# Exploring a minibinder for a Jiangella DUF222 protein

The starting design is a 74-residue minibinder that lays two helices against the target, a DUF222 domain-containing protein from Jiangella (possibly just one domain of it). Every structure and binding outcome here comes from computer prediction, not measurement.

Target sequence: MNRPGDHPSAAWASLAPGTVLNAVLETFDAPALSRRDLPRVAAAHQRQGAHLDAMQARVIAELAGRTEPPGGPATAVTIAETLHVELDAATELVSLAVDLVTGLPATLTALDDGSITLPKARLIAHRTRRLGPATRAAVEAVALARAPELTETQLRRWLDDAMTPSNGENGENGEDRASS

Starting binder sequence: SEEDEEDRAWLAELRAILALFQEKLRENQAIARNTGDGGERAYALAKVRVFKDGIAETRAEMRATRERLRARRQ

A model of the two together, with the target as the first chain:
Amino acid sequence: MNRPGDHPSAAWASLAPGTVLNAVLETFDAPALSRRDLPRVAAAHQRQGAHLDAMQARVIAELAGRTEPPGGPATAVTIAETLHVELDAATELVSLAVDLVTGLPATLTALDDGSITLPKARLIAHRTRRLGPATRAAVEAVALARAPELTETQLRRWLDDAMTPSNGENGENGEDRASS
Amino acid sequence: SEEDEEDRAWLAELRAILALFQEKLRENQAIARNTGDGGERAYALAKVRVFKDGIAETRAEMRATRERLRARRQ
């Protein structure tokens, strides 16, 4: 049943991820969607999925904070058993969740609003793990300005390039090379 | 030694990070000076704070790393 001027695409395009967007997405019948709308609905599902990943990260981090010892292996064992995943995958998931909640609030917010995916959040967390909190926050800010528009491969390359001396060993072409 | 090589590599990484932050600091300082929009100015000044704090911490880590290298040569 497709009538001229009877399409809801404008209404759902402005919805933030959450309960209302999810309800709208569940009403779509994929065979009935236009060629124009199919990729848009796929993208909306991706944003909604990232939002759910952020919600899950908060739950896992809360469990980790209540588990004795905090951040120890017991959380990963519980998660592996509950989600029916391998222990190494659970360990990685717990580590990422704790990192996002305690050290990367801007990245967690970007995941929550769907502007980045979980793999991109993981890249930012992994590459900044050894940095002090202020340095980490500054790298995070630069990365998040770019991450929504980059593929995962492009983001990895950008992060690696940003933290590697350019032009081999000597690598600075700026106006100021003498900072210490 | 292996520790010396790790610390030299760490210094190189910190230098790259420092250069990035100095670039972003200059960009946001210029935005703050040149904009007529109060919201854009406030956002740029918040970024200036972020990059100033990152620079200070990065430099402190570089100093600590250099001290480790020097202490091992005694």
């Amino acid at each position: 049943m497709n009538r001229p001027g009877d399409h809801p695409s404008a209404a759902w395009a402005s919805l933030a991820p959450g309960t209302v967007l999810n309800a709208v997405l569940e009403t779509f019948d994929a065979p009935a969607l236009s060629r124009r709308d199919l990729p848009r609905v796929a993208a909306a599902h991706q944003r909604q999925g990232a939002h759910l990943d952020a919600m899950q990260a908060r739950v896992i981090a809360e469990l980790a904070g209540r588990t004795e010892p905090p951040g120890g292996p017991a959380t990963a064992v519980t998660i592996a058993e509950t989600l029916h995943v391998e222990l190494d995958a659970a360990t990685e998931l717990v580590s990422l969740a704790v990192d996002l909640v305690t050290g990367l609030p801007a990245t967690l917010t970007a995941l929550d609003d769907g502007s980045i995916t979980l793999p991109k959040a993981r890249l930012i967390a992994h590459r900044t793990r050894r940095l002090g909190p202020a340095t980490r926050a500054a790298v995070e800010a630069v990365a998040l300005a770019r991450a929504p528009e980059l593929t995962e491969t492009q983001l990895r390359r950008w992060l690696d390039d940003a933290m590697t001396p350019s032009n081999g060993e000597n690598g600075e072409n700026g106006e100021d090379r003498a900072s210490s | 030694s292996e520790e010396d090589e790790e610390d030299r590599a760490w210094l190189a990484e910190l230098r790259a990070i420092l250069a990035l932050f100095q670039e972003k600091l200059r960009e946001n300082q210029a935005i703050a000076r040149n904009t007529g929009d109060g919201g854009e100015r406030a956002y740029a000044l918040a970024k200036v704070r972020v990059f100033k704090d990152g620079i200070a911490e990065t430099r402190a880590e570089m100093r600590a790393t250099r001290e480790r290298l020097r202490a091992r040569r005694q």

The binder's first helix runs past the target's Arg127, Arg130 and Leu131, the stretch from Met163 to Pro165, and a helical face bearing Thr135, Ala138, Val139 and Val142. Its second helix meets the same face and the preceding turn, Gly132 to Ala134.

Each candidate carries mutations in the binder and is compared with the template, the best design so far.

## p.Trp10Glu and p.Glu13Ile

Q: The binder's Trp10 rests against the target's Arg130 and Leu131, while Glu13 forms a salt bridge with Arg127 and touches Met163. What happens with glutamate at 10 and isoleucine at 13?

A: The pair is predicted to diminish binding sharply, and no reliable binding arrangement emerges. Losing the broad aromatic ring, the charge pairing or both could be responsible.

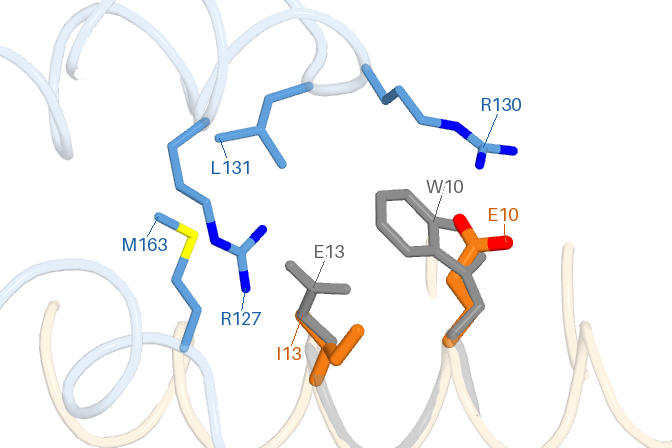
Mutations p.Trp10Glu and p.Glu13Ile are overlaid on the template's pose, with old side chains gray, new ones orange and target residues Arg127, Arg130, Leu131 and Met163 blue. Only one of the repeated predictions is pictured each time, with dashes for its possible hydrogen bonds; a bond that most other predictions lack is treated as absent in the text.

## p.Ala12Met and p.Glu13Asp

Q: Ala12 touches the target's Pro165. What if it grows to methionine while Glu13, the partner of Arg127, shortens to aspartate?

A: This candidate underperforms badly in silico, and its placement is uncertain. Aspartate keeps the charge but may not reach Arg127, or methionine may crowd Pro165.

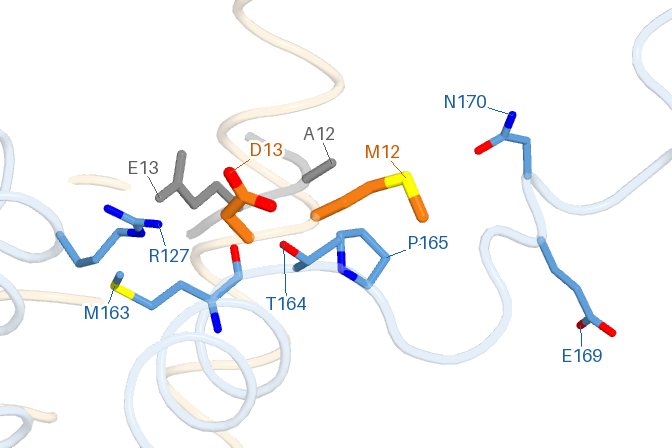
Mutations p.Ala12Met and p.Glu13Asp appear near the target's Arg127, Met163 and Pro165.

## p.Glu13Lys

Q: What does reversing the charge of Glu13 alone do, next to the target's Arg127 and Met163?

A: It is predicted to diminish binding greatly, leaving no dependable pose. Lysine cannot make the salt bridge and probably repels Arg127. Together with the isoleucine and aspartate candidates, this suggests a need for both negative charge and reach, though only lysine is tested alone.

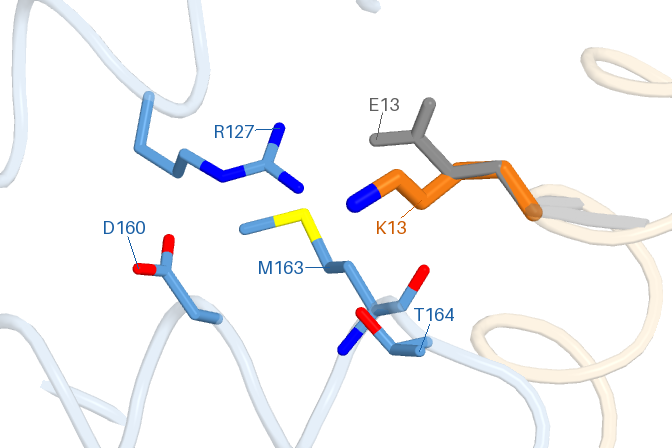
Mutation p.Glu13Lys is overlaid on the template's pose near the target's Arg127 and Met163.

## p.Phe21Gln

Q: Phe21 lies against the target's Thr135, Ala138 and Val139. How does glutamine fare there?

A: It underperforms by a wide margin in silico, with no convincing fit to the target. A polar amide is probably a poor match for this largely nonpolar patch.

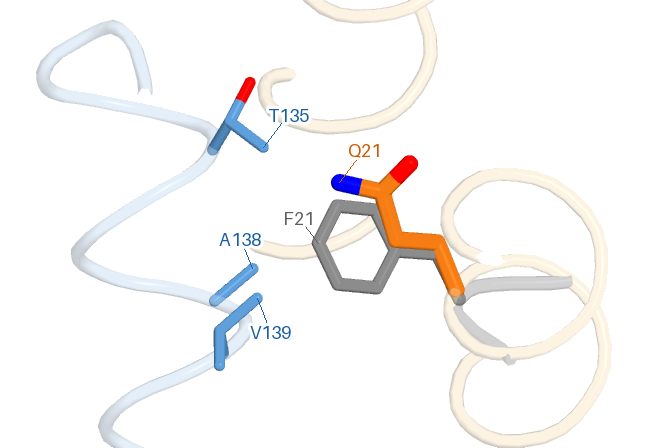
Mutation p.Phe21Gln is overlaid on the template's pose beside the target's Thr135, Ala138 and Val139.

## p.Ala16Pro

Q: Ala16, in the first helix, contacts the target's Met163 and Thr164. What follows from a change to proline?

A: Proline is predicted to diminish binding severely, and the docking becomes unreliable. Lacking a backbone amide hydrogen, it likely distorts the helix where it meets the target.

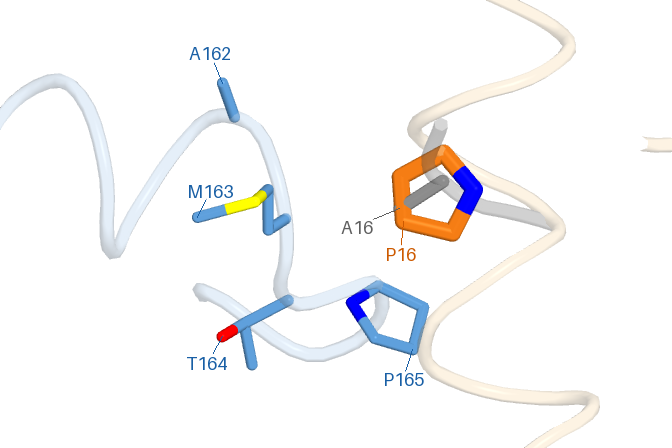
Mutation p.Ala16Pro is shown by the target's Met163 and Thr164.

## p.Ile17Met and p.Glu57Leu

Q: Ile17 touches the target's Met163. Glu57 lies along Gly132, Pro133 and Ala134, hydrogen bonding to the backbone of Ala134 and Thr135 and to the Thr135 side chain. What if they become methionine and leucine, respectively?

A: In silico, the candidate underperforms heavily and has no trustworthy pose. Leucine's side chain cannot make those hydrogen bonds, a plausible cause, although methionine may contribute.

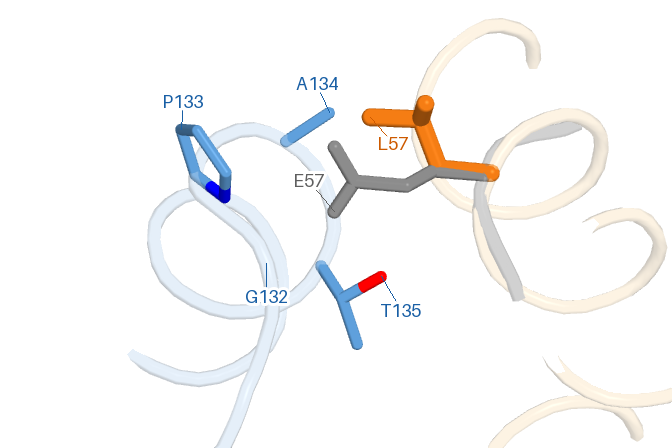
Mutation p.Glu57Leu is overlaid on the template's pose beside the target's Gly132 to Thr135.

## p.Val50His and p.Gly54Ile

Q: On the second helix, Val50 contacts the target's Ala138, and Gly54 only grazes Ala134, Thr135 and Ala138. What comes of histidine at 50 and isoleucine at 54?

A: The combination is predicted to diminish binding drastically, with the binder's position unresolved. Isoleucine may not fit where glycine allows a close approach, or histidine may be too polar for Ala138.

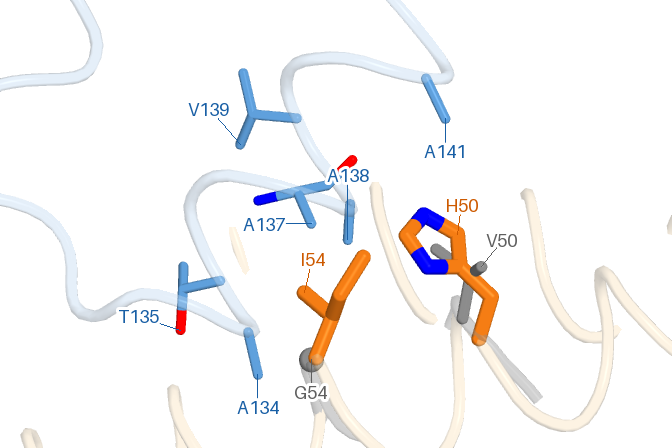
Mutations p.Val50His and p.Gly54Ile are overlaid on the template's pose near the target's Ala134, Thr135 and Ala138.

## p.Trp10Asp and p.Gln22Leu

Q: Trp10 meets the target's Arg130 and Leu131, while Gln22 has no consistent partner. How do aspartate at 10 and leucine at 22 perform?

A: They underperform markedly in silico, yielding no credible arrangement. Tryptophan's removal is the likelier cause, though it is not isolated. Both candidates with an acid at 10 fare poorly, suggesting that a charge near Arg130 cannot replace the ring's surface.

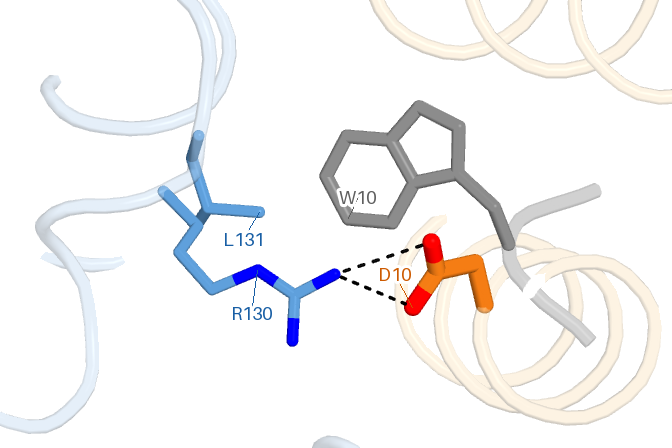
Mutation p.Trp10Asp appears beside the target's Arg130 and Leu131.

## p.Lys47Met and p.Val50Leu

Q: Lys47 brushes the target's Ala141, and Val50 touches Ala138. What happens with methionine at 47 and leucine at 50?

A: The pair is predicted to boost binding and becomes the template. The binder shifts, Leu50 reaches both Ala137 and Ala138, and Met47 makes no lasting target contact. Leucine's longer nonpolar side chain may cover these small residues better, but the two mutations cannot be credited separately.

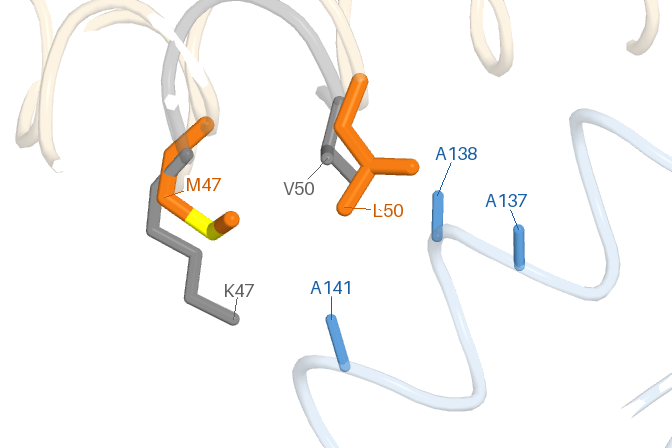
Mutations p.Lys47Met and p.Val50Leu are shown with the target's Ala137, Ala138 and Ala141.

## p.Lys24Glu

Q: Lys24 leans on the target's Val142. What is the effect of glutamate here?

A: It outperforms the template in silico and is carried forward. Glu24 keeps the Val142 contact and gains no new one, so contacts alone do not explain the result. A negative charge may suit the nearby Arg146 better than a positive one.

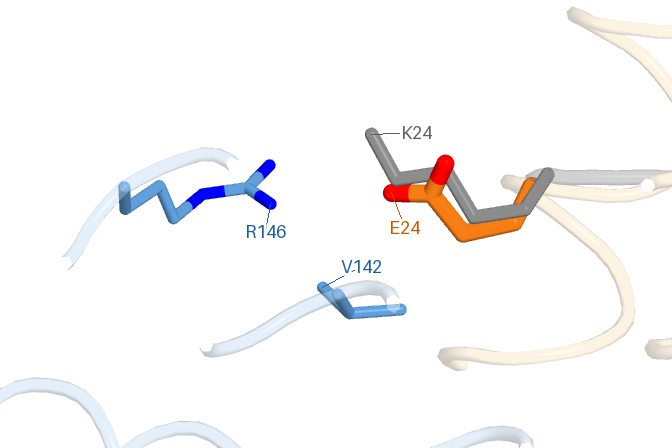
Mutation p.Lys24Glu appears near the target's Val142 and Arg146.

## p.Glu57Asp

Q: Glu57 runs beside the target's Gly132 to Ala134 and hydrogen bonds to Ala134 and Thr135. What if it shortens to aspartate?

A: Predicted binding is essentially unchanged, so the template keeps glutamate. Asp57 loses touch with Pro133 but preserves the hydrogen bonds, and the binder's Thr58 gains a backbone hydrogen bond with Thr135. Alongside the leucine candidate, this suggests that the carboxylate matters more than its exact reach.

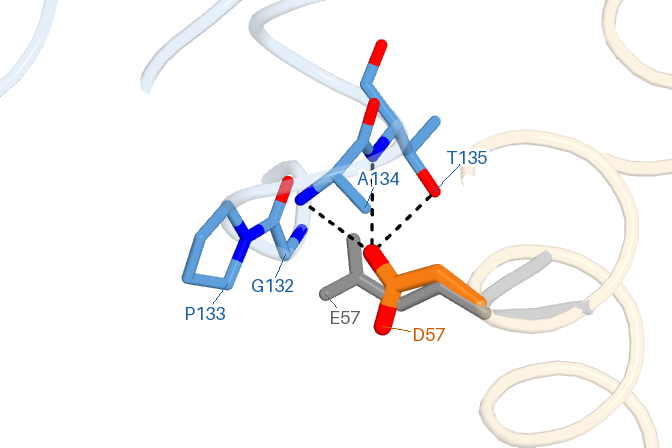
Mutation p.Glu57Asp is shown by the target's Gly132 to Thr135, with the old binder overlaid on the new pose.

## p.Ala16Glu and p.Ile17Pro

Q: In the template, Ala16 and Ile17 both contact the target's Met163. How do glutamate at 16 and proline at 17 fare?

A: They are predicted to diminish binding steeply, and no well-defined complex results. Proline probably disrupts the helix, and glutamate may be too large or polar for alanine's place. Either could suffice.

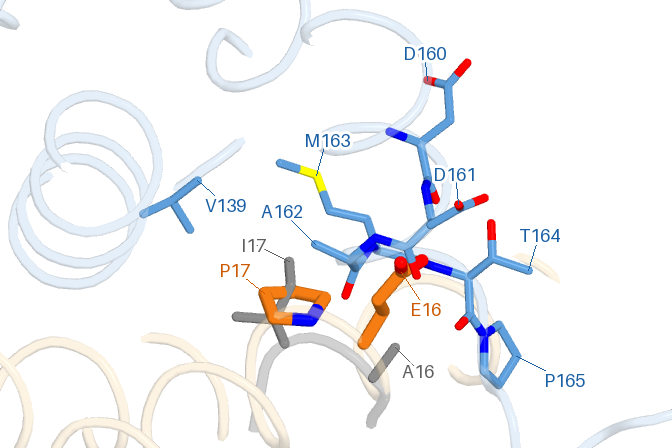
Mutations p.Ala16Glu and p.Ile17Pro are overlaid on the template's pose near the target's Val139 and Asp160 to Pro165.

## p.Phe51Ala

Q: Phe51 spans the target's Ala138 and Val142. What does alanine do in its place?

A: This candidate underperforms greatly in silico and cannot be placed with confidence. A methyl group likely leaves a gap where the ring covered nonpolar surface.

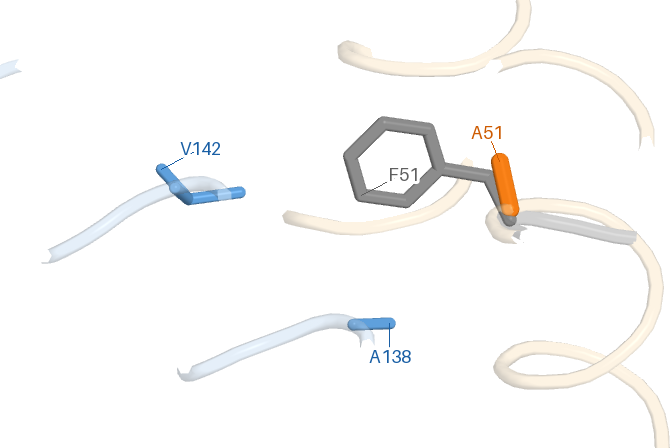
Mutation p.Phe51Ala is overlaid on the template's pose beside the target's Ala138 and Val142.

## p.Asp53Tyr

Q: Asp53 makes only glancing contact with the target's Ala134. What happens with tyrosine?

A: The mutation is predicted to diminish binding sharply, leaving the pose in doubt. So faint an original contact does not explain this, though the bulky ring might obstruct the second helix's approach.

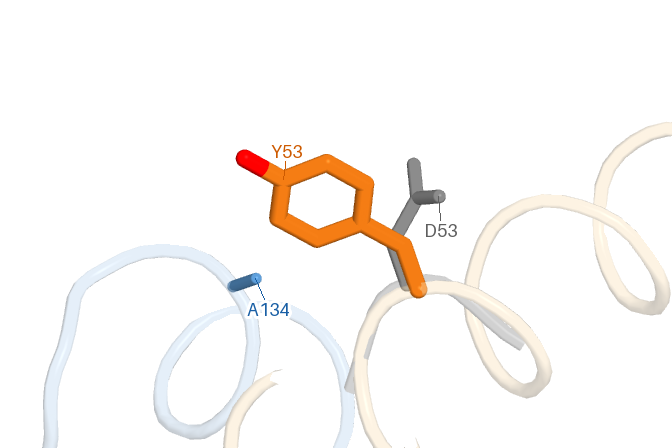
Mutation p.Asp53Tyr is overlaid on the template's pose by the target's Ala134.

## p.Ile17His

Q: Ile17 sits against the target's Met163. How does histidine perform there on its own?

A: It underperforms substantially in silico. His17 still touches Met163, and the binder's Leu50 gains contact with Ala141, but Glu13 loses both its Arg127 salt bridge and its Met163 contact. The polar ring may fit poorly enough to displace this neighbor. The methionine and proline candidates also fare badly, hinting that isoleucine's shape matters, though each carries another mutation.

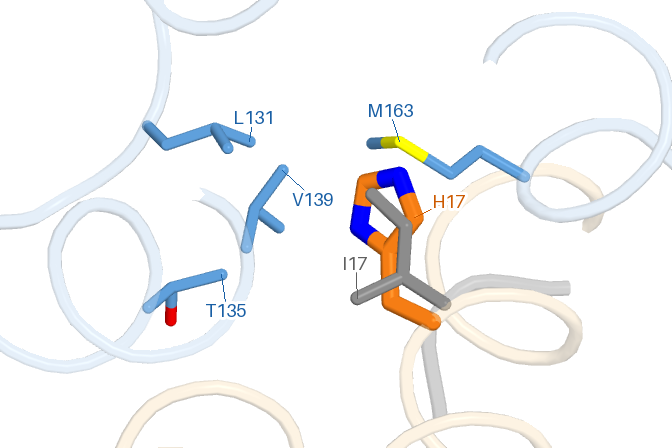
Mutation p.Ile17His appears among the target's Leu131, Thr135, Val139 and Met163.

## p.Phe21Leu

Q: Phe21 covers the target's Thr135, Ala138 and Val139. What comes of leucine?

A: Leucine is predicted to boost binding and joins the template. Leu21 retains only the Ala138 contact, but the binder's Leu20 now reaches Trp158, and Gly54 and Thr58 gain backbone hydrogen bonds with Thr135. A smaller side chain may let both helices settle closer, while staying nonpolar as glutamine does not.

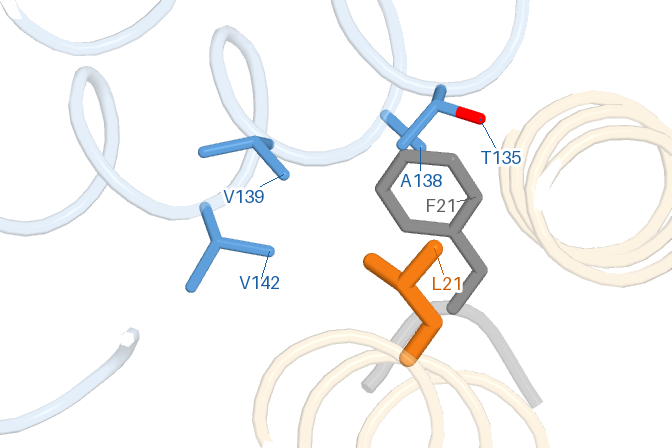
Mutation p.Phe21Leu is shown with the target's Thr135, Ala138, Val139 and Val142.

## The resulting design

The best design overall carries p.Phe21Leu, p.Lys24Glu, p.Lys47Met and p.Val50Leu. It far outperforms the start in silico, with a confidently modelled interface.

Final binder sequence: SEEDEEDRAWLAELRAILALLQEELRENQAIARNTGDGGERAYALAMVRLFKDGIAETRAEMRATRERLRARRQ

In this model, the binder's Glu24 forms a salt bridge with the target's Arg146, and Ile17 also touches Leu131. The binder's Arg66 contacts the target's Asp176, with which Arg70 forms a salt bridge.

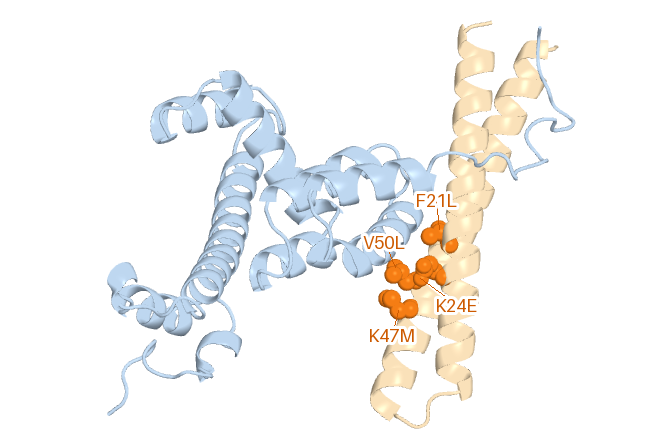
The whole final complex shows the target in pale blue, the binder in pale orange and side chains that differ from the start as orange spheres.

## What this target wants from a binder

The predictions favor well-fitted nonpolar side chains at the center of the interface: the binder's Ile17 against the target's Met163, and Leu21, Leu50 and Phe51 around Ala138. Size preferences are local, with leucine beating phenylalanine at 21 and phenylalanine far ahead of alanine at 51.

Around this center, they favor glutamate at binder positions 13 and 24, facing the target's Arg127 and Arg146, and either acidic residue at 57 to hydrogen bond with Ala134 and Thr135. Trp10 and Gly54 appear worth keeping, although that evidence, like that for Leu50, comes from paired mutations.

They disfavor proline within the first helix, lysine at 13, histidine at 17, glutamine at 21 and tyrosine at 53.